Student: One residue stands out on this face of the serine recombinase PinR from Pseudomonas: a bulky aromatic F on a helix, with acidic and basic neighbours. I want to learn what a small binder needs in order to hold that face.
The target sequence is: MSRLFAYGRVSTTEQHTDNQLVALASKGFDILPARWFSEQISGGVPALQRPQFGKMFERLEAGDTLVVLKLDRLGRDVQDVLATVEKLAAVGVHVRSLDLDGVDLTSAAGKLQLTVLAAVAAFERDRIKERTKEGLARSTKKGGRPVAVETTKSVQALKAKDMTQSQVAGELKIGIATVKRHWNKA
The starting binder sequence is: QKFPFKLDPNADSIEDLMKQFKEFLKEFKKFVKKYYKGEELDYDEMGQYLYSINFLGSKVWKKMENLSPKAKEKVEKQLEALLEELQ

Folding the sequences together gives this model.
Amino acid sequence: MSRLFAYGRVSTTEQHTDNQLVALASKGFDILPARWFSEQISGGVPALQRPQFGKMFERLEAGDTLVVLKLDRLGRDVQDVLATVEKLAAVGVHVRSLDLDGVDLTSAAGKLQLTVLAAVAAFERDRIKERTKEGLARSTKKGGRPVAVETTKSVQALKAKDMTQSQVAGELKIGIATVKRHWNKA
Amino acid sequence: QKFPFKLDPNADSIEDLMKQFKEFLKEFKKFVKKYYKGEELDYDEMGQYLYSINFLGSKVWKKMENLSPKAKEKVEKQLEALLEELQ
Repeated sequence: MSRLFAYGRVSTTEQHTDNQLVALASKGFDILPARWFSEQISGGVPALQRPQFGKMFERLEAGDTLVVLKLDRLGRDVQDVLATVEKLAAVGVHVRSLDLDGVDLTSAAGKLQLTVLAAVAAFERDRIKERTKEGLARSTKKGGRPVAVETTKSVQALKAKDMTQSQVAGELKIGIATVKRHWNKA
Repeated sequence: QKFPFKLDPNADSIEDLMKQFKEFLKEFKKFVKKYYKGEELDYDEMGQYLYSINFLGSKVWKKMENLSPKAKEKVEKQLEALLEELQ
């Protein structure tokens, strides 16, 4: 019988990690307390450098399944997610993310999904870089920065959906530096 | 606006789902080529590709759970060949 592990991460208060277990249980993933790993840490830290993720990784064995609520639990960006999934697959661990309907990311279908996601993320990063340069050029020529109250609301709404800063920047069509300025202002 | 790849949400057989996967990749490759030629990309079109791959990935995975180990291996090899094509 395969063992089921889960990992939760929040960058804010601990209330969110308890909610992640409830969400997993509502989808039929009943995680034993000894196999639930959670921490409060910045999503910008690569997954295998996160203390509790690393501790969990040392416990995982071939045939185990790791379940996460959102893809960003597995890495700071899509490239880190790909690397993390590859390392888990190399030791025989299956990986499922509920925001992708629980598809096994170590399967060929899951790899195709991640590959398409990585390509789209690269396109959005390049477009954000272009728009940031245009915005800075206009700002320096005209002086003054726009009032950012609506930007804070928009960034916080997408952060609450567990989007990465890069995904938020792409979605709102603003520079990553702008996203970072509004990231912790809730 | 007409999305270039037309997802059939009612497809139920693994054969039909895999046919759609192939068609998706064909259209996605054209979309990627537009980007490398410097054409402007439509964000609505990008969103439709994201929706389609998540839908197809989920459906194929769920369908595979009910296949014999031999049938699963066959589909996995087909998916791996598609992955190589994308690279």

Tutor: That residue is the target's F123. In the starting model, the binder's F31, V32, Y35 and L41 all pack against it. The binder is a three-helix minibinder. Helix 1 also lays F21, F24 and F28 along the target's L112, V116, A119 and V120. Helix 2 runs from Y43 near R127 to W61 on the loop residues V103 and D104, and helix 3 sets L79, L82, L83 and L86 against the stretch from A108 to T115. Structures and outcomes here are all computed, not measured: likely, but unverified. I call the best design so far the template, and each design changes one residue of it.

Student: Start on helix 1, with L to F at position 25, next to F24. What does this replacement do?

Tutor: It is a poorer predicted binder, so the template keeps L25. L25 only grazes the target's L112, while F25 packs on both L112 and V116. Elsewhere, M46 picks up V120 and F123, but V32 loses F123 and L86 loses T115. Perhaps the larger ring gains its own contacts at its neighbours' expense; the contacts alone don't settle it.

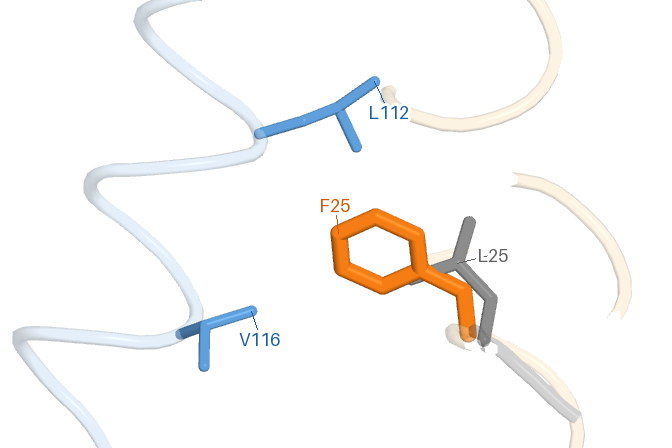
L to F at position 25, with the old side chain in gray, the new one in orange and the target's L112 and V116 in blue. Dashes in these pictures mark polar contacts in a single prediction; the text follows the consensus of the predictions, so the two can differ.

Student: Now the far end of helix 3: L to I at position 86.

Tutor: This design scores level with the template, which stays unchanged. L86 packs on the target's T115; I86 does too, and adds L112. M46 gains F123, while Y35 no longer packs on D126. The two side chains are equally nonpolar and similar in size, which probably explains the small effect.

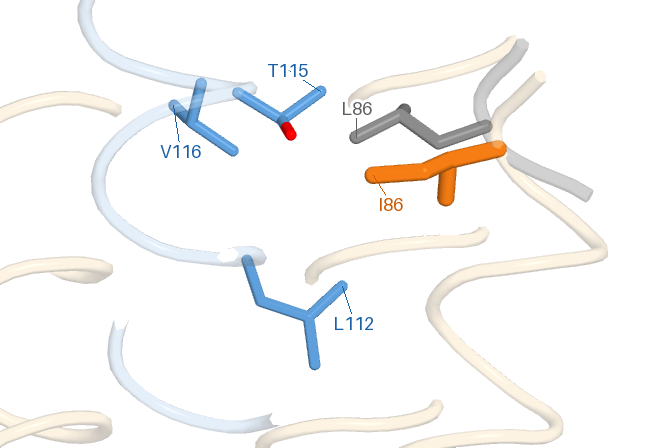
L to I at position 86, shown with the target's L112, T115 and V116.

Student: What about the loop between helices 1 and 2, with L to G at position 41?

Tutor: The replacement is predicted to diminish binding, and L41 stays. L41 packs on the target's F123, whereas G41 hardly reaches it. Y35 also loses its packing on D126, though M46 gains V120. The likely reason is that G has no side chain to cover the aromatic ring.

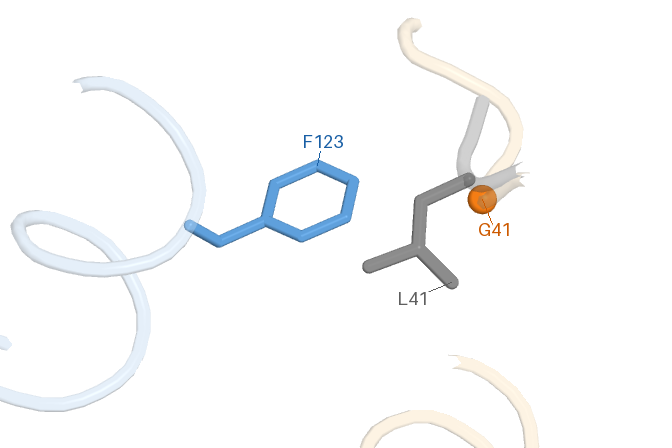
L to G at position 41, beside the target's F123.

Student: On helix 2, consider N to R at position 54.

Tutor: It scores above the template, so R54 is carried forward. N54 makes a hydrogen bond to the target's Q113. R54 gives that up for a salt bridge with D101 and a hydrogen bond from its side chain to the backbone of D99. Nearby, M46 swaps E124 for V120, I53 gains L112 and L50 loses L117. A positive charge facing the acidic D101 plausibly accounts for the gain.

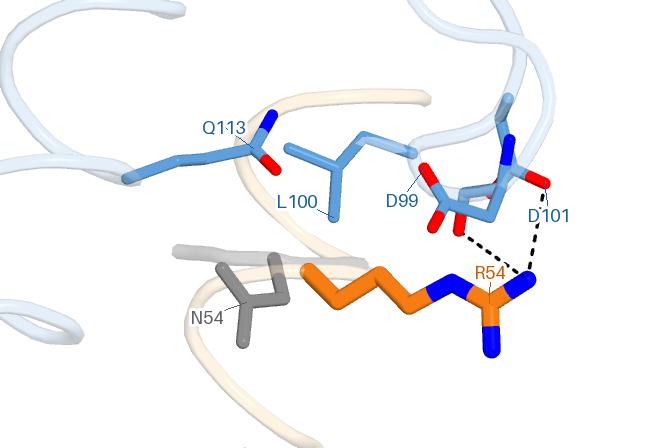
N to R at position 54, with the target's D99, L100, D101 and Q113.

Student: Near the start of the same helix, with R54 now in place, try M to R at position 46.

Tutor: Here binding is predicted to weaken, and the template keeps M46. M46 packs on the target's V120. R46 leaves it for F123, E124 and R127, forming a salt bridge with E124 but sitting close to the like charge of R127. Y43 also loses its hydrogen bond to R127. The nearby positive charge may offset what the salt bridge offers.

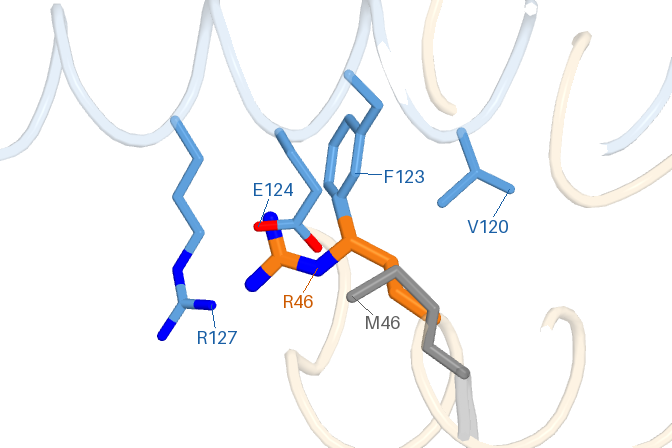
M to R at position 46, near the target's V120, F123, E124 and R127.

Student: At the other end of helix 2, what follows from W to R at position 61?

Tutor: A far poorer predicted binder, so W61 stays. In the template, W61 packs on the target's V103, D104 and S107. With R61, the model can't settle on a way to dock the binder, so there are no new contacts to trust. The likely loss is the broad aromatic surface, which a charged chain doesn't replace even with acidic D104 nearby.

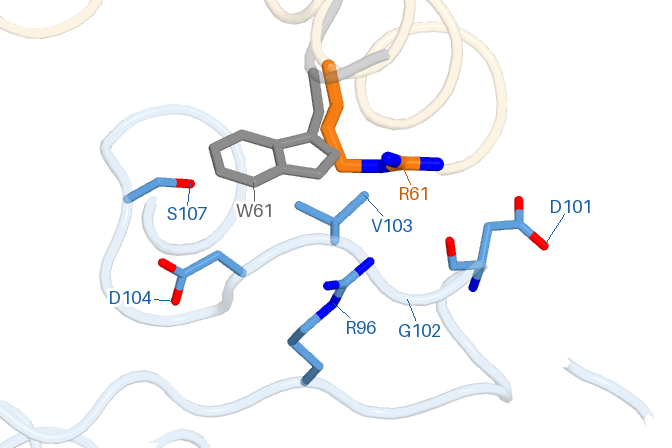
W to R at position 61, laid onto the earlier pose with the target's R96, D101, G102, V103, D104 and S107.

Student: Back to position 46, this time M to Y.

Tutor: This one also scores below the template, and M46 remains. Y46 still packs on the target's V120, as M46 does. L25 gains L112 and I53 loses it, so the contact list barely changes and doesn't explain the drop. One possibility is that the rigid, partly polar ring suits this spot less well than flexible, nonpolar M.

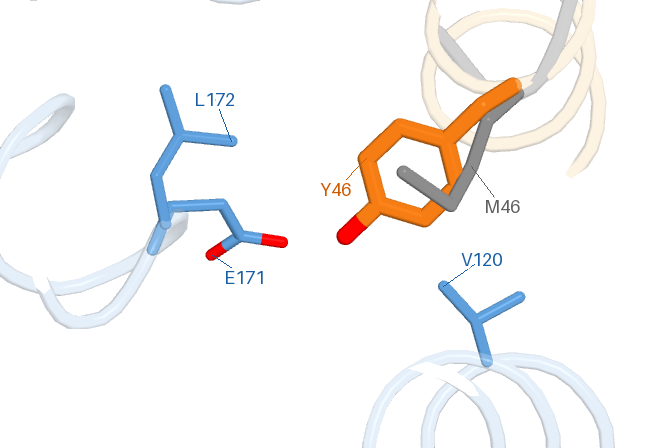
M to Y at position 46, with the target's V120, E171 and L172.

Student: On helix 1, F to Y at position 21 adds only a hydroxyl. Does that matter?

Tutor: Hardly, by prediction: the design is about equal to the template, which keeps F21. F21 packs on the target's L112, while Y21 makes only light contact with A109, L112 and Q113. M46 gains F123 and E124, K62 gains D101, and I53 loses L112. Those gains may offset the looser fit at position 21.

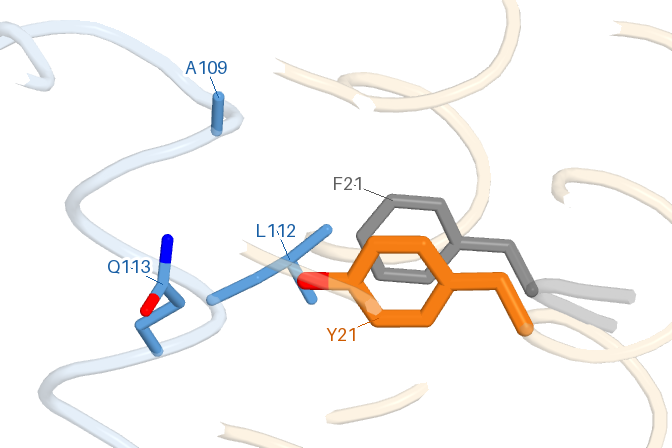
F to Y at position 21, shown with the target's A109, L112 and Q113.

Student: Then helix 3, with E to M at position 76.

Tutor: Predicted binding falls sharply, and E76 is kept. E76 only brushes the target's A108, yet with M76 the model finds no dependable placement for the binder. So slight a contact doesn't explain so large a loss, and the cause stays open.

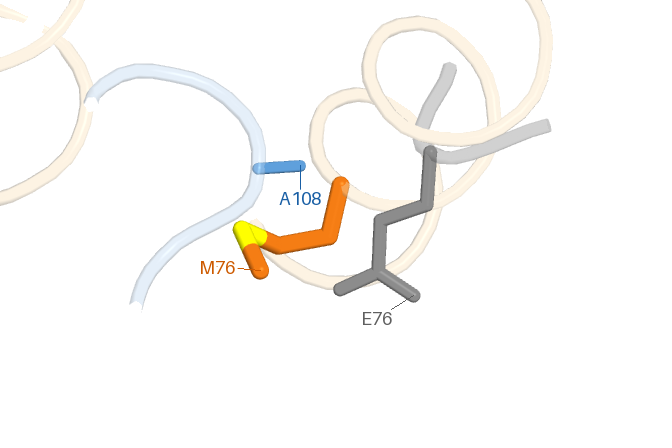
E to M at position 76, near the target's A108.

Student: G38 sits in the loop after helix 1. What if it goes from G to W?

Tutor: The design is a poorer predicted binder, so G38 stays. G38 has no steady contact with the target, and W38 merely skims E130. R54 does gain a hydrogen bond from its backbone to Q113. A likely reading is that a large, mostly nonpolar side chain gains little where it finds almost nothing to pack on.

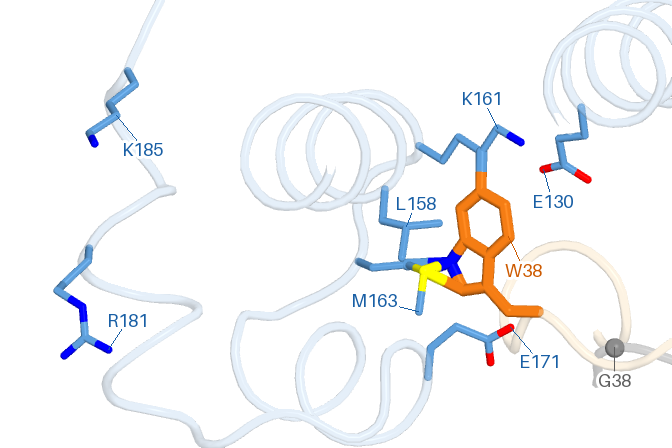
G to W at position 38, with the target's E130, L158, K161, M163, E171, R181 and K185.

Student: How about reversing a charge on helix 3, E to K at position 80?

Tutor: No real change is predicted, and the template keeps E80. Both E80 and K80 touch the target's A108 only lightly, and R54 again gains the backbone hydrogen bond to Q113. A108 carries no charge, which may be why the sign at position 80 matters little.

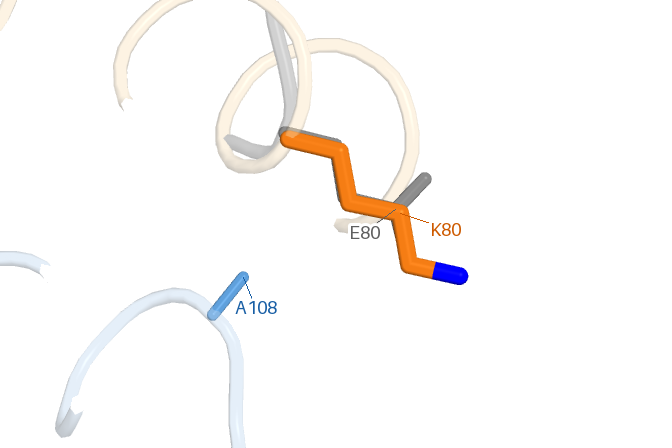
E to K at position 80, beside the target's A108.

Student: Two residues further along helix 3, take L to F at position 82.

Tutor: This replacement is predicted to boost binding, and F82 joins R54 in the template. L82 and F82 both pack on the target's L112. Elsewhere, L50 gains L117 and R54 gains the backbone hydrogen bond to Q113. The larger nonpolar surface of F may help against L112, though the contact at position 82 is the same by name.

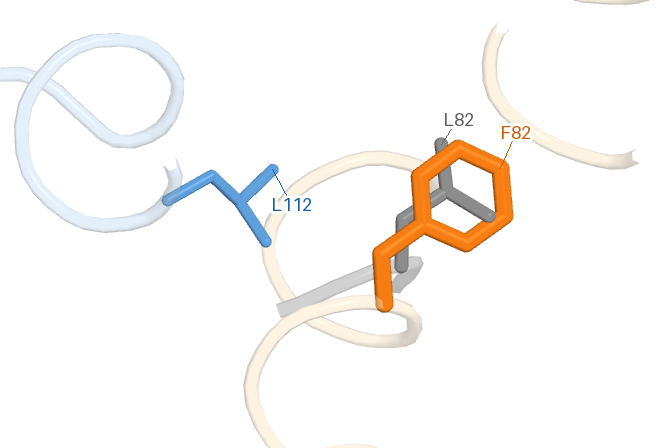
L to F at position 82, against the target's L112.

Student: Position 61 once more: W to L, which is at least nonpolar.

Tutor: It falls far below the template, and W61 stays. W61 packs on the target's V103, D104 and S107; with L61, the predicted docking again becomes unreliable. Since neither R nor L stands in for W, the broad aromatic ring system itself seems to matter here.

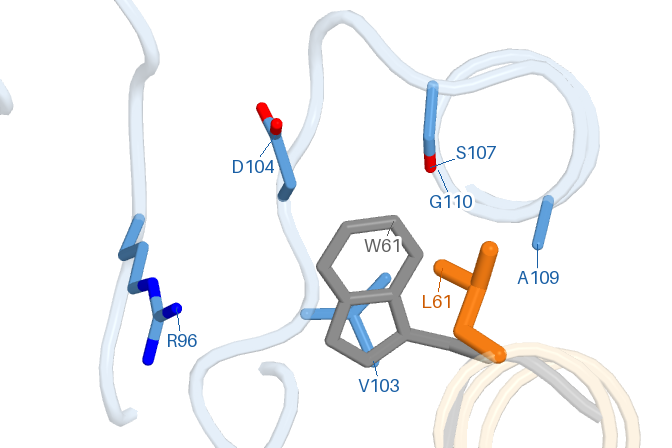
W to L at position 61, laid onto the earlier pose with the target's R96, V103, D104, S107, A109 and G110.

Student: Close by on helix 2, what does G to A at position 57 do?

Tutor: The design is a better predicted binder, so A57 enters the template alongside R54 and F82. G57 lightly touches the target's V103, A109 and Q113, while A57 packs on A109 and Q113. M46 gains E124, and R54 loses its backbone hydrogen bond to Q113. The added methyl probably supplies a small nonpolar contact without demanding much room.

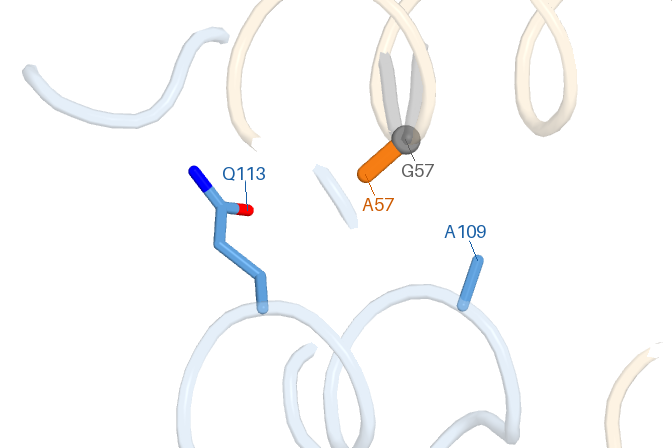
G to A at position 57, with the target's A109 and Q113.

Student: With A57 present, does it matter if position 82 goes from F back to L?

Tutor: Very little: the two are predicted to bind about equally well, and the template keeps F82. Both side chains pack on the target's L112. With L82, Y35 loses its hydrogen bond to D126 and M46 loses E124, yet the outcome hardly shifts. So the earlier benefit of F82 is less certain in this setting.

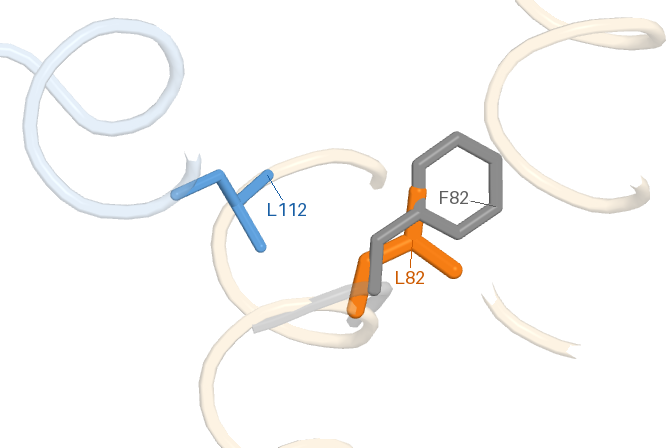
F to L at position 82, near the target's L112.

Student: Which design comes out best overall, then?

Tutor: The one carrying R54, A57 and F82, which is predicted to bind far better than the starting design. Its modelled interface is confident, with R54 still in a salt bridge to the target's D101 and A57 packed on A109 and Q113.
The best binder sequence is: QKFPFKLDPNADSIEDLMKQFKEFLKEFKKFVKKYYKGEELDYDEMGQYLYSIRFLASKVWKKMENLSPKAKEKVEKQLEAFLEELQ

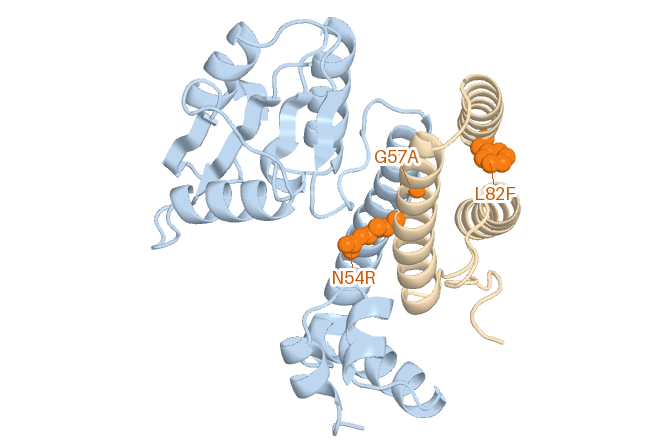
The whole complex, with the target in pale blue, the binder in pale orange and the side chains that differ from the start as orange spheres.

Student: So what does this target want from a binder?

Tutor: The predictions favor a nonpolar ridge on the binder, with a few polar contacts at its edges. Along the target's L112, V116, V120 and F123, they place F21, F24, F28, F31, L50, I53, L79 and L83. Of these only F21 is tested, and Y does about as well there. Keep L at 41 to cover F123, since G is predicted to be worse.

At position 46, flexible, nonpolar M is favored over both R and Y. Position 61 calls for W against V103 and D104; R and L are both predicted to fail badly. Position 54 suits a positive side chain facing D101, and position 57 a small A against A109 and Q113.

Some positions are forgiving: L or I at 86, E or K at 80, and F or L at 82, where F's advantage is not firm. Avoid adding bulk at 25 or 38, where F and W respectively score lower. Leave E76 alone too: M there is predicted to be very costly, for reasons the contacts don't reveal.